Fitting a two-helix minibinder to a PH domain protein from Aphanomyces astaci

A protein surface that mixes greasy side chains with charged ones poses an awkward chemical problem. A binder has to cover the nonpolar parts closely without stranding a charge away from both water and a partner. Our site, a largely helical face of a PH domain-containing protein from Aphanomyces astaci, is such a surface.

The target sequence: MLILVEGYVKKRCANWPVMRRRYCMLAVDDSQPSSSSPKIKVMLRSYKHEEARHASIDSFVSSHVVKCIGEWTGKGNLHTYPNAFVVETLQSKLFHCSADTLEDKVRWTTAIAVYDRLSVGSSCTAAVVHTPASYVRLSDATGMHSVLLKLI

The starting binder, 70 residues forming two helices joined by a loop: MKLKEAKKEAKKLDEEYKKRKDELVDKFKKLMENGESIVSEESQKKFKELLEFAEKVAKALAKVEKAEKK

Backbone model:
Amino acid sequence: MLILVEGYVKKRCANWPVMRRRYCMLAVDDSQPSSSSPKIKVMLRSYKHEEARHASIDSFVSSHVVKCIGEWTGKGNLHTYPNAFVVETLQSKLFHCSADTLEDKVRWTTAIAVYDRLSVGSSCTAAVVHTPASYVRLSDATGMHSVLLKLI
Amino acid sequence: MKLKEAKKEAKKLDEEYKKRKDELVDKFKKLMENGESIVSEESQKKFKELLEFAEKVAKALAKVEKAEKK
């Protein structure tokens, strides 16, 4: 198992009113590759805090297979969360995330953009952003027009 | 830094990032086609180098945004 990125993020399930800070880890589970079409799993694991992750990689409170990463406006009840992105999972969960810095957002989104393109048969076609410039320009979402100016 | 210069630098870095990302993805695809690991120590190092460059692009874009607000 390869760790791509880890760190604190504010995270919630979509439609949940409260963002919680979790120590998150994005990792690749590289199953024994076949000669023709190896399948790669990208996993998002959440831990109560950094110490839990360092004590045991298996001490996560949740683990989900990432399908893709996409855009979220960051709009909350009282304010807009900065450096916002969304993670879509195969377990039918949609996680709204807010990174502490733009650099952190770029780490998360770049990692998924690279490894998503390695999968045979796309795991996600919507909301995938492949360059830091795209994420920065789309962080000020204005609805449909700011969502995914990528090629269809 | 002036807005025009900040935009030029950010565009230059973003174009180089896209090239490096495409090269890395192509390299990993060839490894997978040959049944070789993409999670080796060498592959991890190359991925980290791409992330560091992506952060450089993000910093350059932040300067453009700051300059636009003046």

Each candidate mutates the best design so far, the current lead, and is compared with it. All structures and binding outcomes here are computed, and none has been checked by experiment.

1. The binder with D14Y, in helix 1, is predicted to bind far more avidly than the starting design. Asp14 hydrogen-bonds to the target's Thr131 and rests on Ala133. With tyrosine the pose shifts: the ring lies on the target's Met144 and Leu148, and binder Leu61 picks up Val147 and Leu151. Covering this nonpolar patch probably outweighs the contacts lost around Thr131 and Pro132. This becomes the current lead.

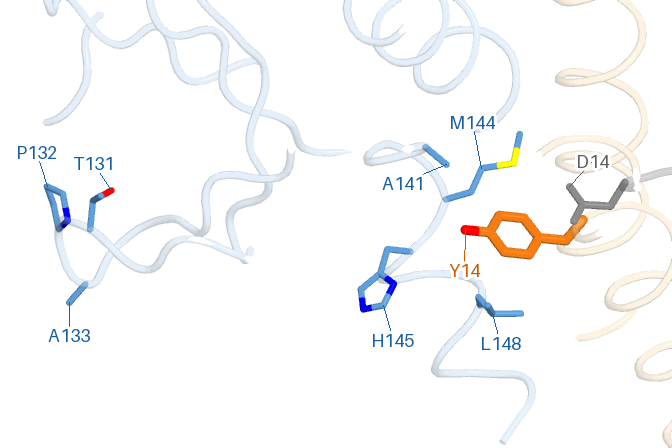
D14Y near target Thr131, Met144 and Leu148, with the old side chain gray, the new one orange and target residues blue. These views use one predicted model apiece and draw its polar contacts as dashes; the discussion ignores those that don't recur across predictions.

2. When Y14F is introduced, predicted binding is essentially unchanged. Phenylalanine covers the same target residues, Met144 and Leu148, suggesting that the ring matters more than its hydroxyl. The lead keeps tyrosine.

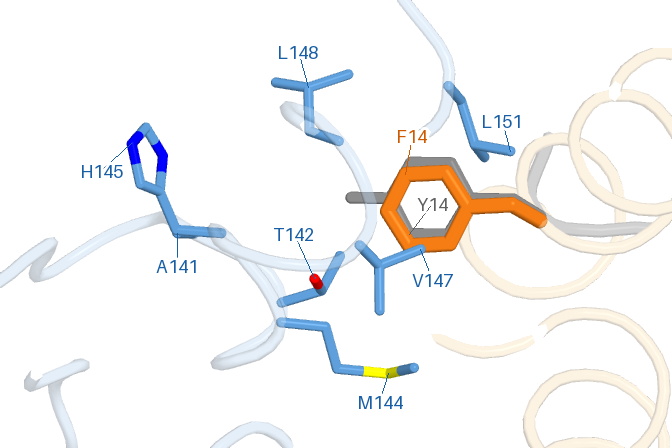
Y14F beside target Met144 and Leu148.

3. Next is E55Q, in helix 2, and predicted affinity worsens. Glu55 forms a salt bridge with the target's Arg107. Glutamine is similar in size but neutral, and its new hydrogen bond to the backbone of target Glu103 apparently cannot replace that charge pair.

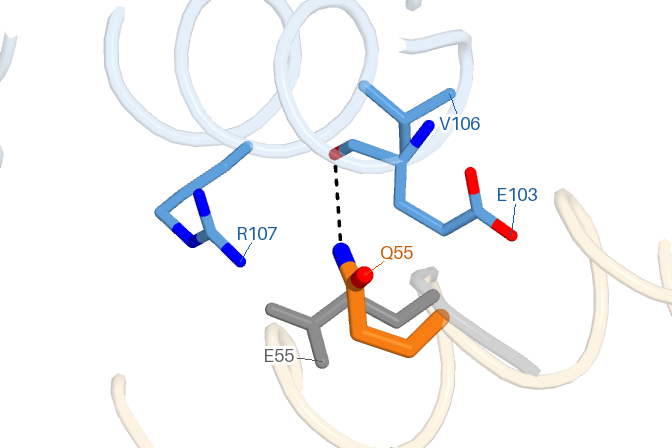
E55Q with target Glu103, Val106 and Arg107.

4. In the modelled complex, the L24I variant binds about as favorably as the current lead. Either side chain only grazes the target's Val114 from helix 1, so rearranging its branches has little to disturb. Leucine stays.

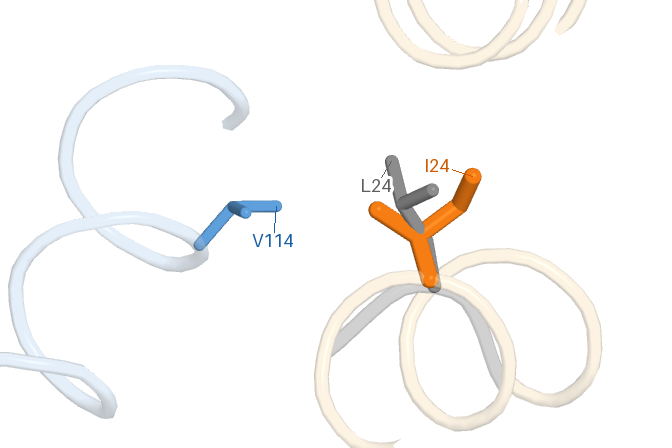
L24I next to target Val114.

5. With V25E, the predicted association deteriorates sharply. Val25, just one residue along, sits against the target's Val114, whereas glutamate hardly reaches it or Ala113. The likely cost is a lost hydrophobic contact, along with a charge placed beside nonpolar surface.

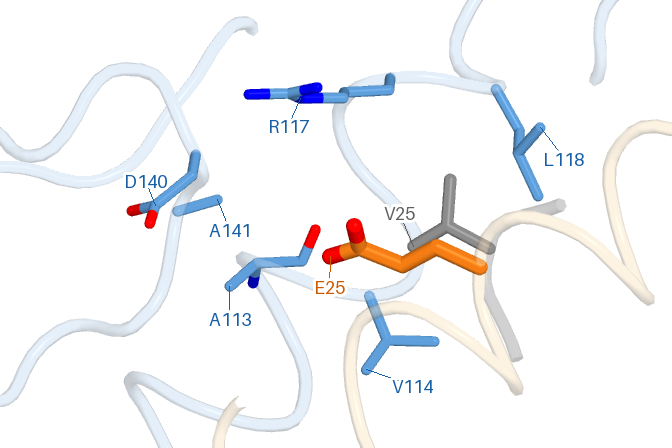
V25E with target Ala113, Val114, Arg117 and Leu118.

6. The binder with L51F should bind far less avidly than the current lead, according to the prediction. Leu51 in helix 2 nestles against the target's Arg107 and Thr110. The variant has no reliable docked arrangement to inspect, but a rigid ring may be too bulky for this spot.

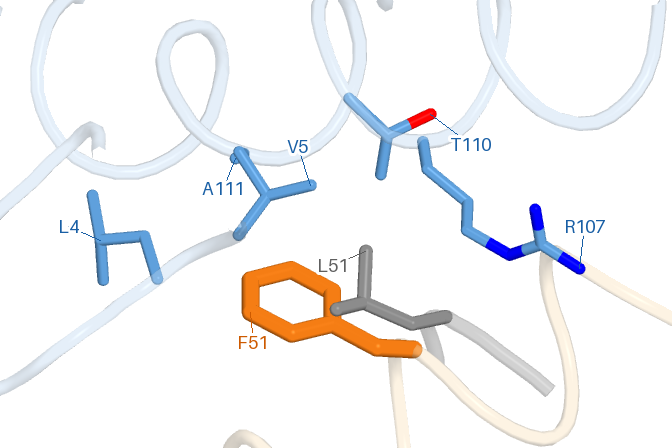
L51F near target Arg107, Thr110 and Ala111.

7. When E55P+K70Q is introduced, predicted binding is weakened. Proline still touches the target's Glu103 and Arg107, but it forms no salt bridge and tends to distort a helix. Position 70, at the binder's tail, has no lasting target contact either way. Proline is the likelier culprit, though the pair does not isolate it.

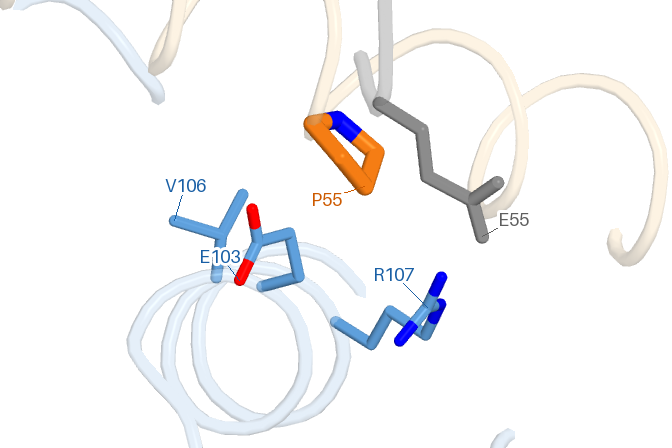
E55P with target Glu103, Val106 and Arg107.

8. Next comes K21R+A58V, and predicted affinity drops. Arginine leaves binder position 21 positive and close to the target's Arg117, so that repulsion remains. Val58 meets the same target residues as alanine (Leu102, Glu103 and Val106), but the pose shifts and binder Glu55 slips off Glu103. Valine may crowd a tight fit, although either mutation could be responsible.

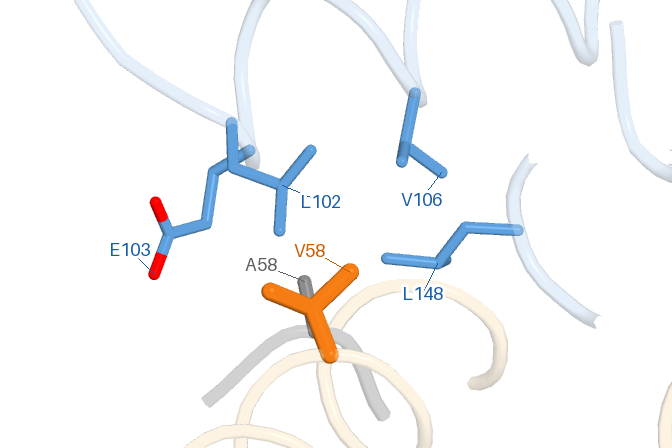
A58V facing target Leu102, Glu103 and Val106.

9. In the modelled complex, Y17L+I38R binds far less favorably than the current lead. Tyr17 in helix 1 hydrogen-bonds to the target's Thr110 and touches Met144, while Ile38 in the loop lies on target Ile40 and Tyr115. Leucine cannot make that hydrogen bond, and arginine brings charge to a greasy contact. No dependable pose emerges, and the blame cannot be divided.

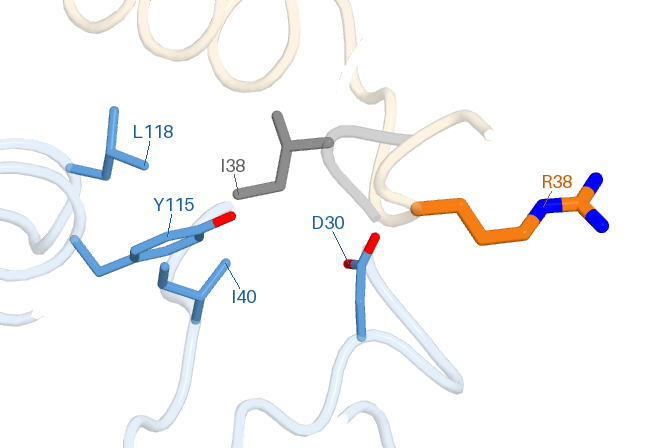
I38R, with the variant laid onto the earlier design's pose, near target Asp30, Ile40, Tyr115 and Leu118.

10. With Y14I+M32Y, the computed association deteriorates greatly. The pose shifts, and Ile14 touches the target's Ile152 in place of Met144 and Leu148. At the far end of helix 1, Met32 lies on target Ile40 and Leu118, but Tyr32 meets Pro38 instead. Two hydrophobic anchors are displaced at once, and either could explain the loss.

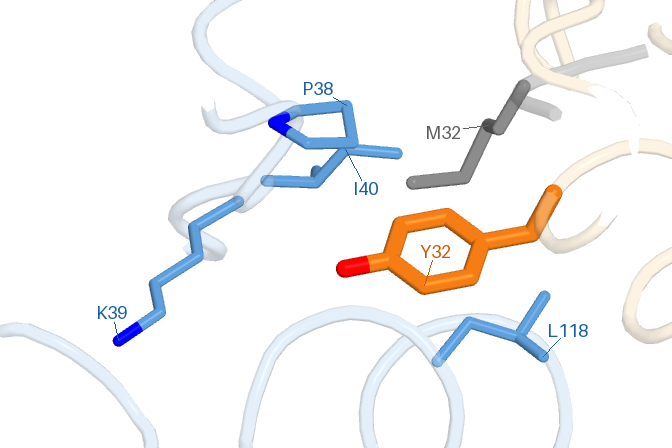
M32Y with target Pro38, Lys39, Ile40 and Leu118.

11. The binder with Q44L is expected to bind far less avidly than the current lead. Both glutamine and leucine touch the target's Leu2 from early in helix 2. A leucine pair sounds attractive, and the contacts do not explain the drop.

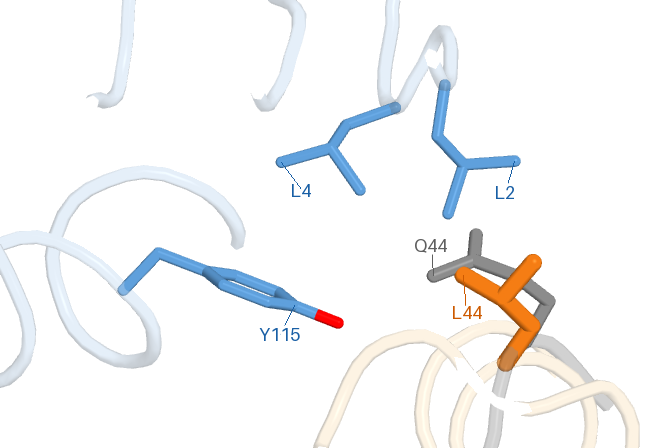
Q44L near target Leu2, Leu4 and Tyr115.

12. When A62T is introduced, predicted binding improves. Ala62 in helix 2 has no consistent target contact, and threonine just brushes the target's Leu102. Elsewhere, binder Asp22 gains a salt bridge to Arg117. Either may help, though the link between them is unclear. Thr62 joins Tyr14 in the current lead.

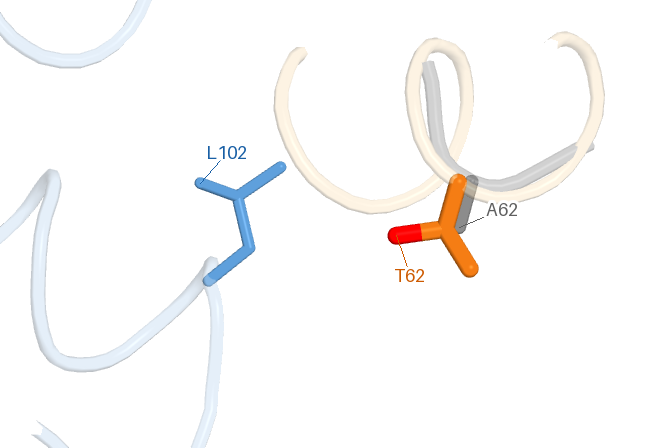
A62T beside target Leu102.

13. Now for K59R+K70Q: predicted affinity improves. Arg59 in helix 2 lies against the target's Glu103, as lysine did, and position 70 remains out of steady contact. Arginine's broad charged group may suit that acidic neighbor, but no new salt bridge appears and neither mutation is tested alone. Both enter the current lead.

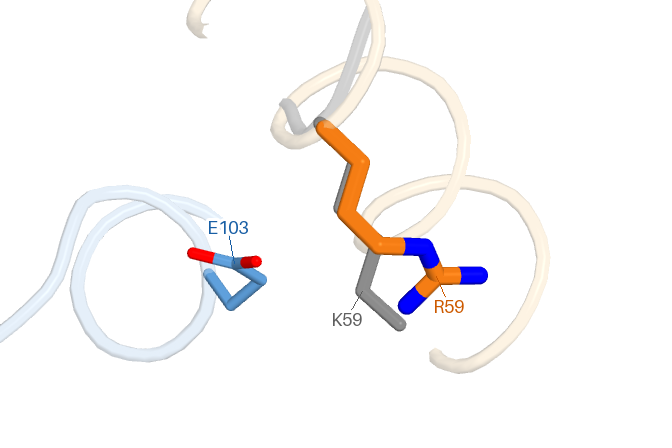
K59R beside target Glu103.

14. In the modelled complex, F47M binds about as favorably as the current lead. Phe47 in helix 2 sits among the target's Leu4, Ala111 and Tyr115. Methionine keeps Tyr115 and trades the others for Val114, so a flexible nonpolar chain seems able to stand in for the ring. The lead retains phenylalanine.

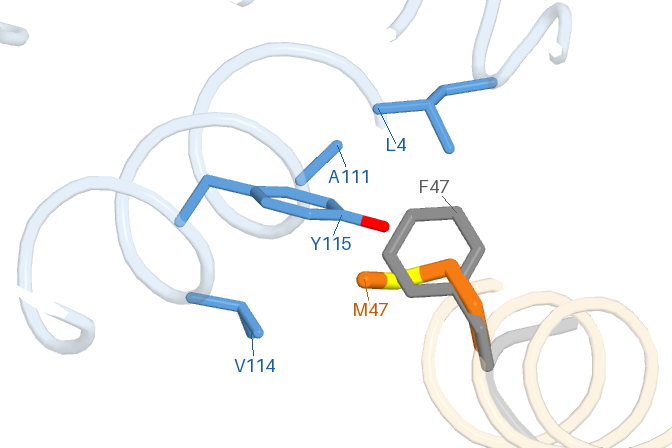
F47M among target Leu4, Ala111, Val114 and Tyr115.

15. With E55Y, the predicted association deteriorates badly. Tyrosine touches the target's Glu103 and Val106 but abandons Arg107, and binder Ala54 and Ala58 each lose a contact. As with glutamine and proline, the salt bridge is gone, and here the ring's bulk may also pry the helix away.

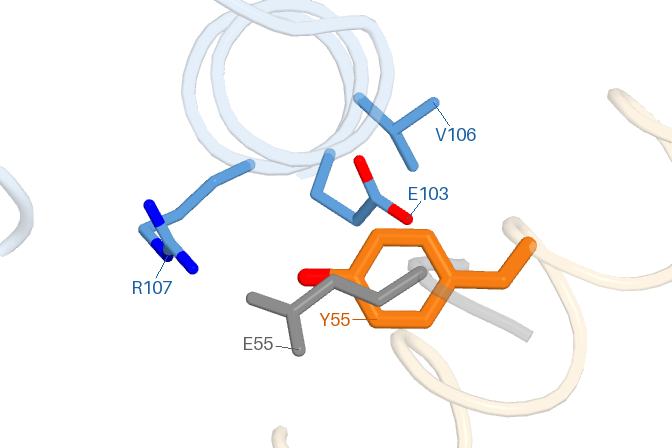
E55Y with target Glu103, Val106 and Arg107.

16. The binder with F47M+K48M is expected to bind about as avidly as the current lead. Met47 covers the target's Ala111, Val114 and Tyr115, while Met48 reaches Leu4, where lysine had no regular contact. The same nonpolar patch is shared out differently, with no evident gain, and neither mutation is kept.

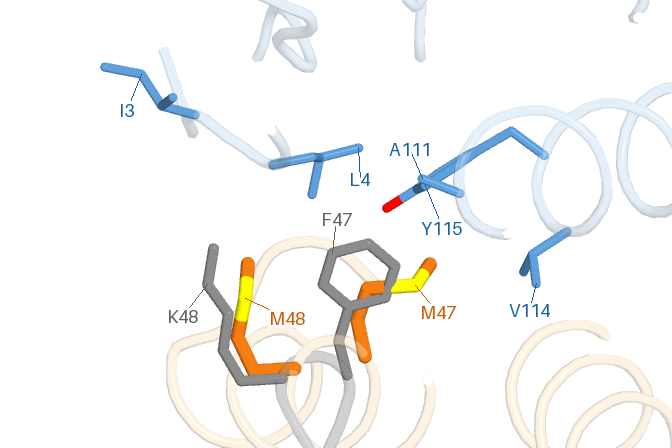
F47M+K48M near target Leu4, Ala111, Val114 and Tyr115.

17. When F47K is introduced, predicted binding is severely weakened. Lysine leaves the target's Leu4 and hydrogen-bonds to the backbone of Ala111 and Ala113, while binder Tyr17 loses its hold on Thr110. Since methionine is tolerated, the trouble is probably the charge, which is costly to bury among nonpolar residues.

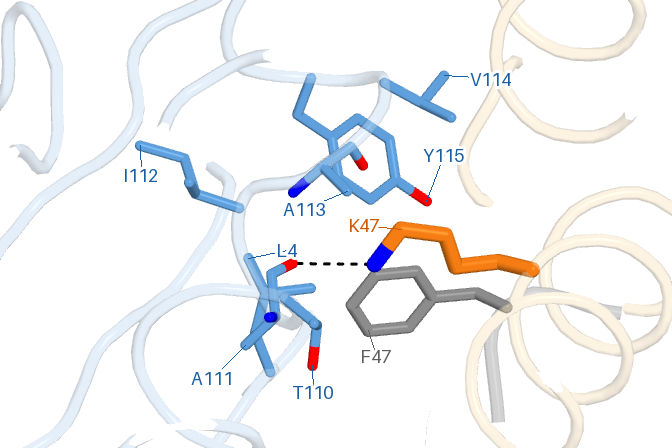
F47K with target Leu4, Ala111, Ala113, Val114 and Tyr115.

18. Then comes E68Q, and predicted affinity is maintained. Glu68, near the end of helix 2, only skims the target's Lys150 and Leu151, and glutamine skims Leu151 alone. A charge this peripheral seems to matter little, and the lead is unchanged.

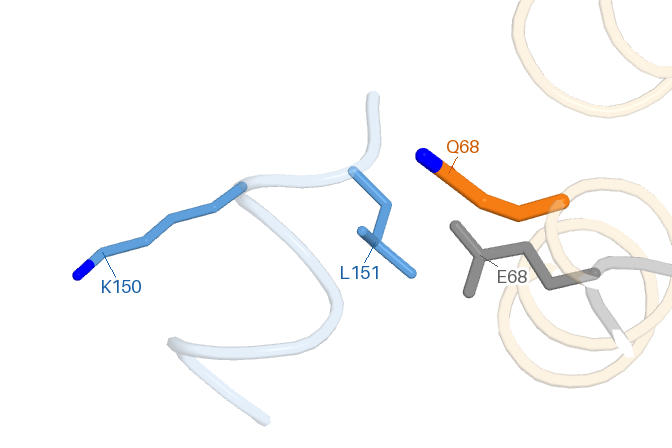
E68Q near target Lys150 and Leu151.

The best design overall is candidate 13, carrying D14Y+K59R+A62T+K70Q. It is predicted to bind far better than the start, and its interface is modelled with confidence.

Its sequence: MKLKEAKKEAKKLYEEYKKRKDELVDKFKKLMENGESIVSEESQKKFKELLEFAEKVARALTKVEKAEKQ

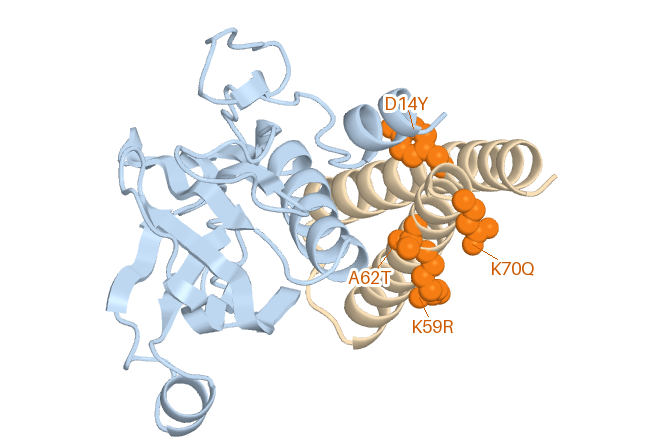
The final complex, with the target pale blue, the binder pale orange and the side chains that differ from the start as orange spheres.

What does this target want? The predictions favor broad nonpolar coverage, with an aromatic ring at binder position 14 over the target's Met144 and Leu148, and Leu61 alongside. They favor hydrophobic side chains at 25, against Val114, and at 47, against Tyr115, where phenylalanine or methionine serves. Position 51 prefers leucine to a ring. Tyr17, Met32, Ile38 and a small Ala58 look worth keeping, though each is changed only as part of a pair.

Among polar residues, the models favor glutamate at binder position 55, opposite the target's Arg107, and glutamine over leucine at 44. Thr62 helps near target Leu102, as does Arg59 beside Glu103 when paired with Gln70. Positions 24 and 68 tolerate conservative swaps. The things to avoid, by these predictions, are charge at 25 or 47, extra bulk at 51, and giving up the salt bridge at 55.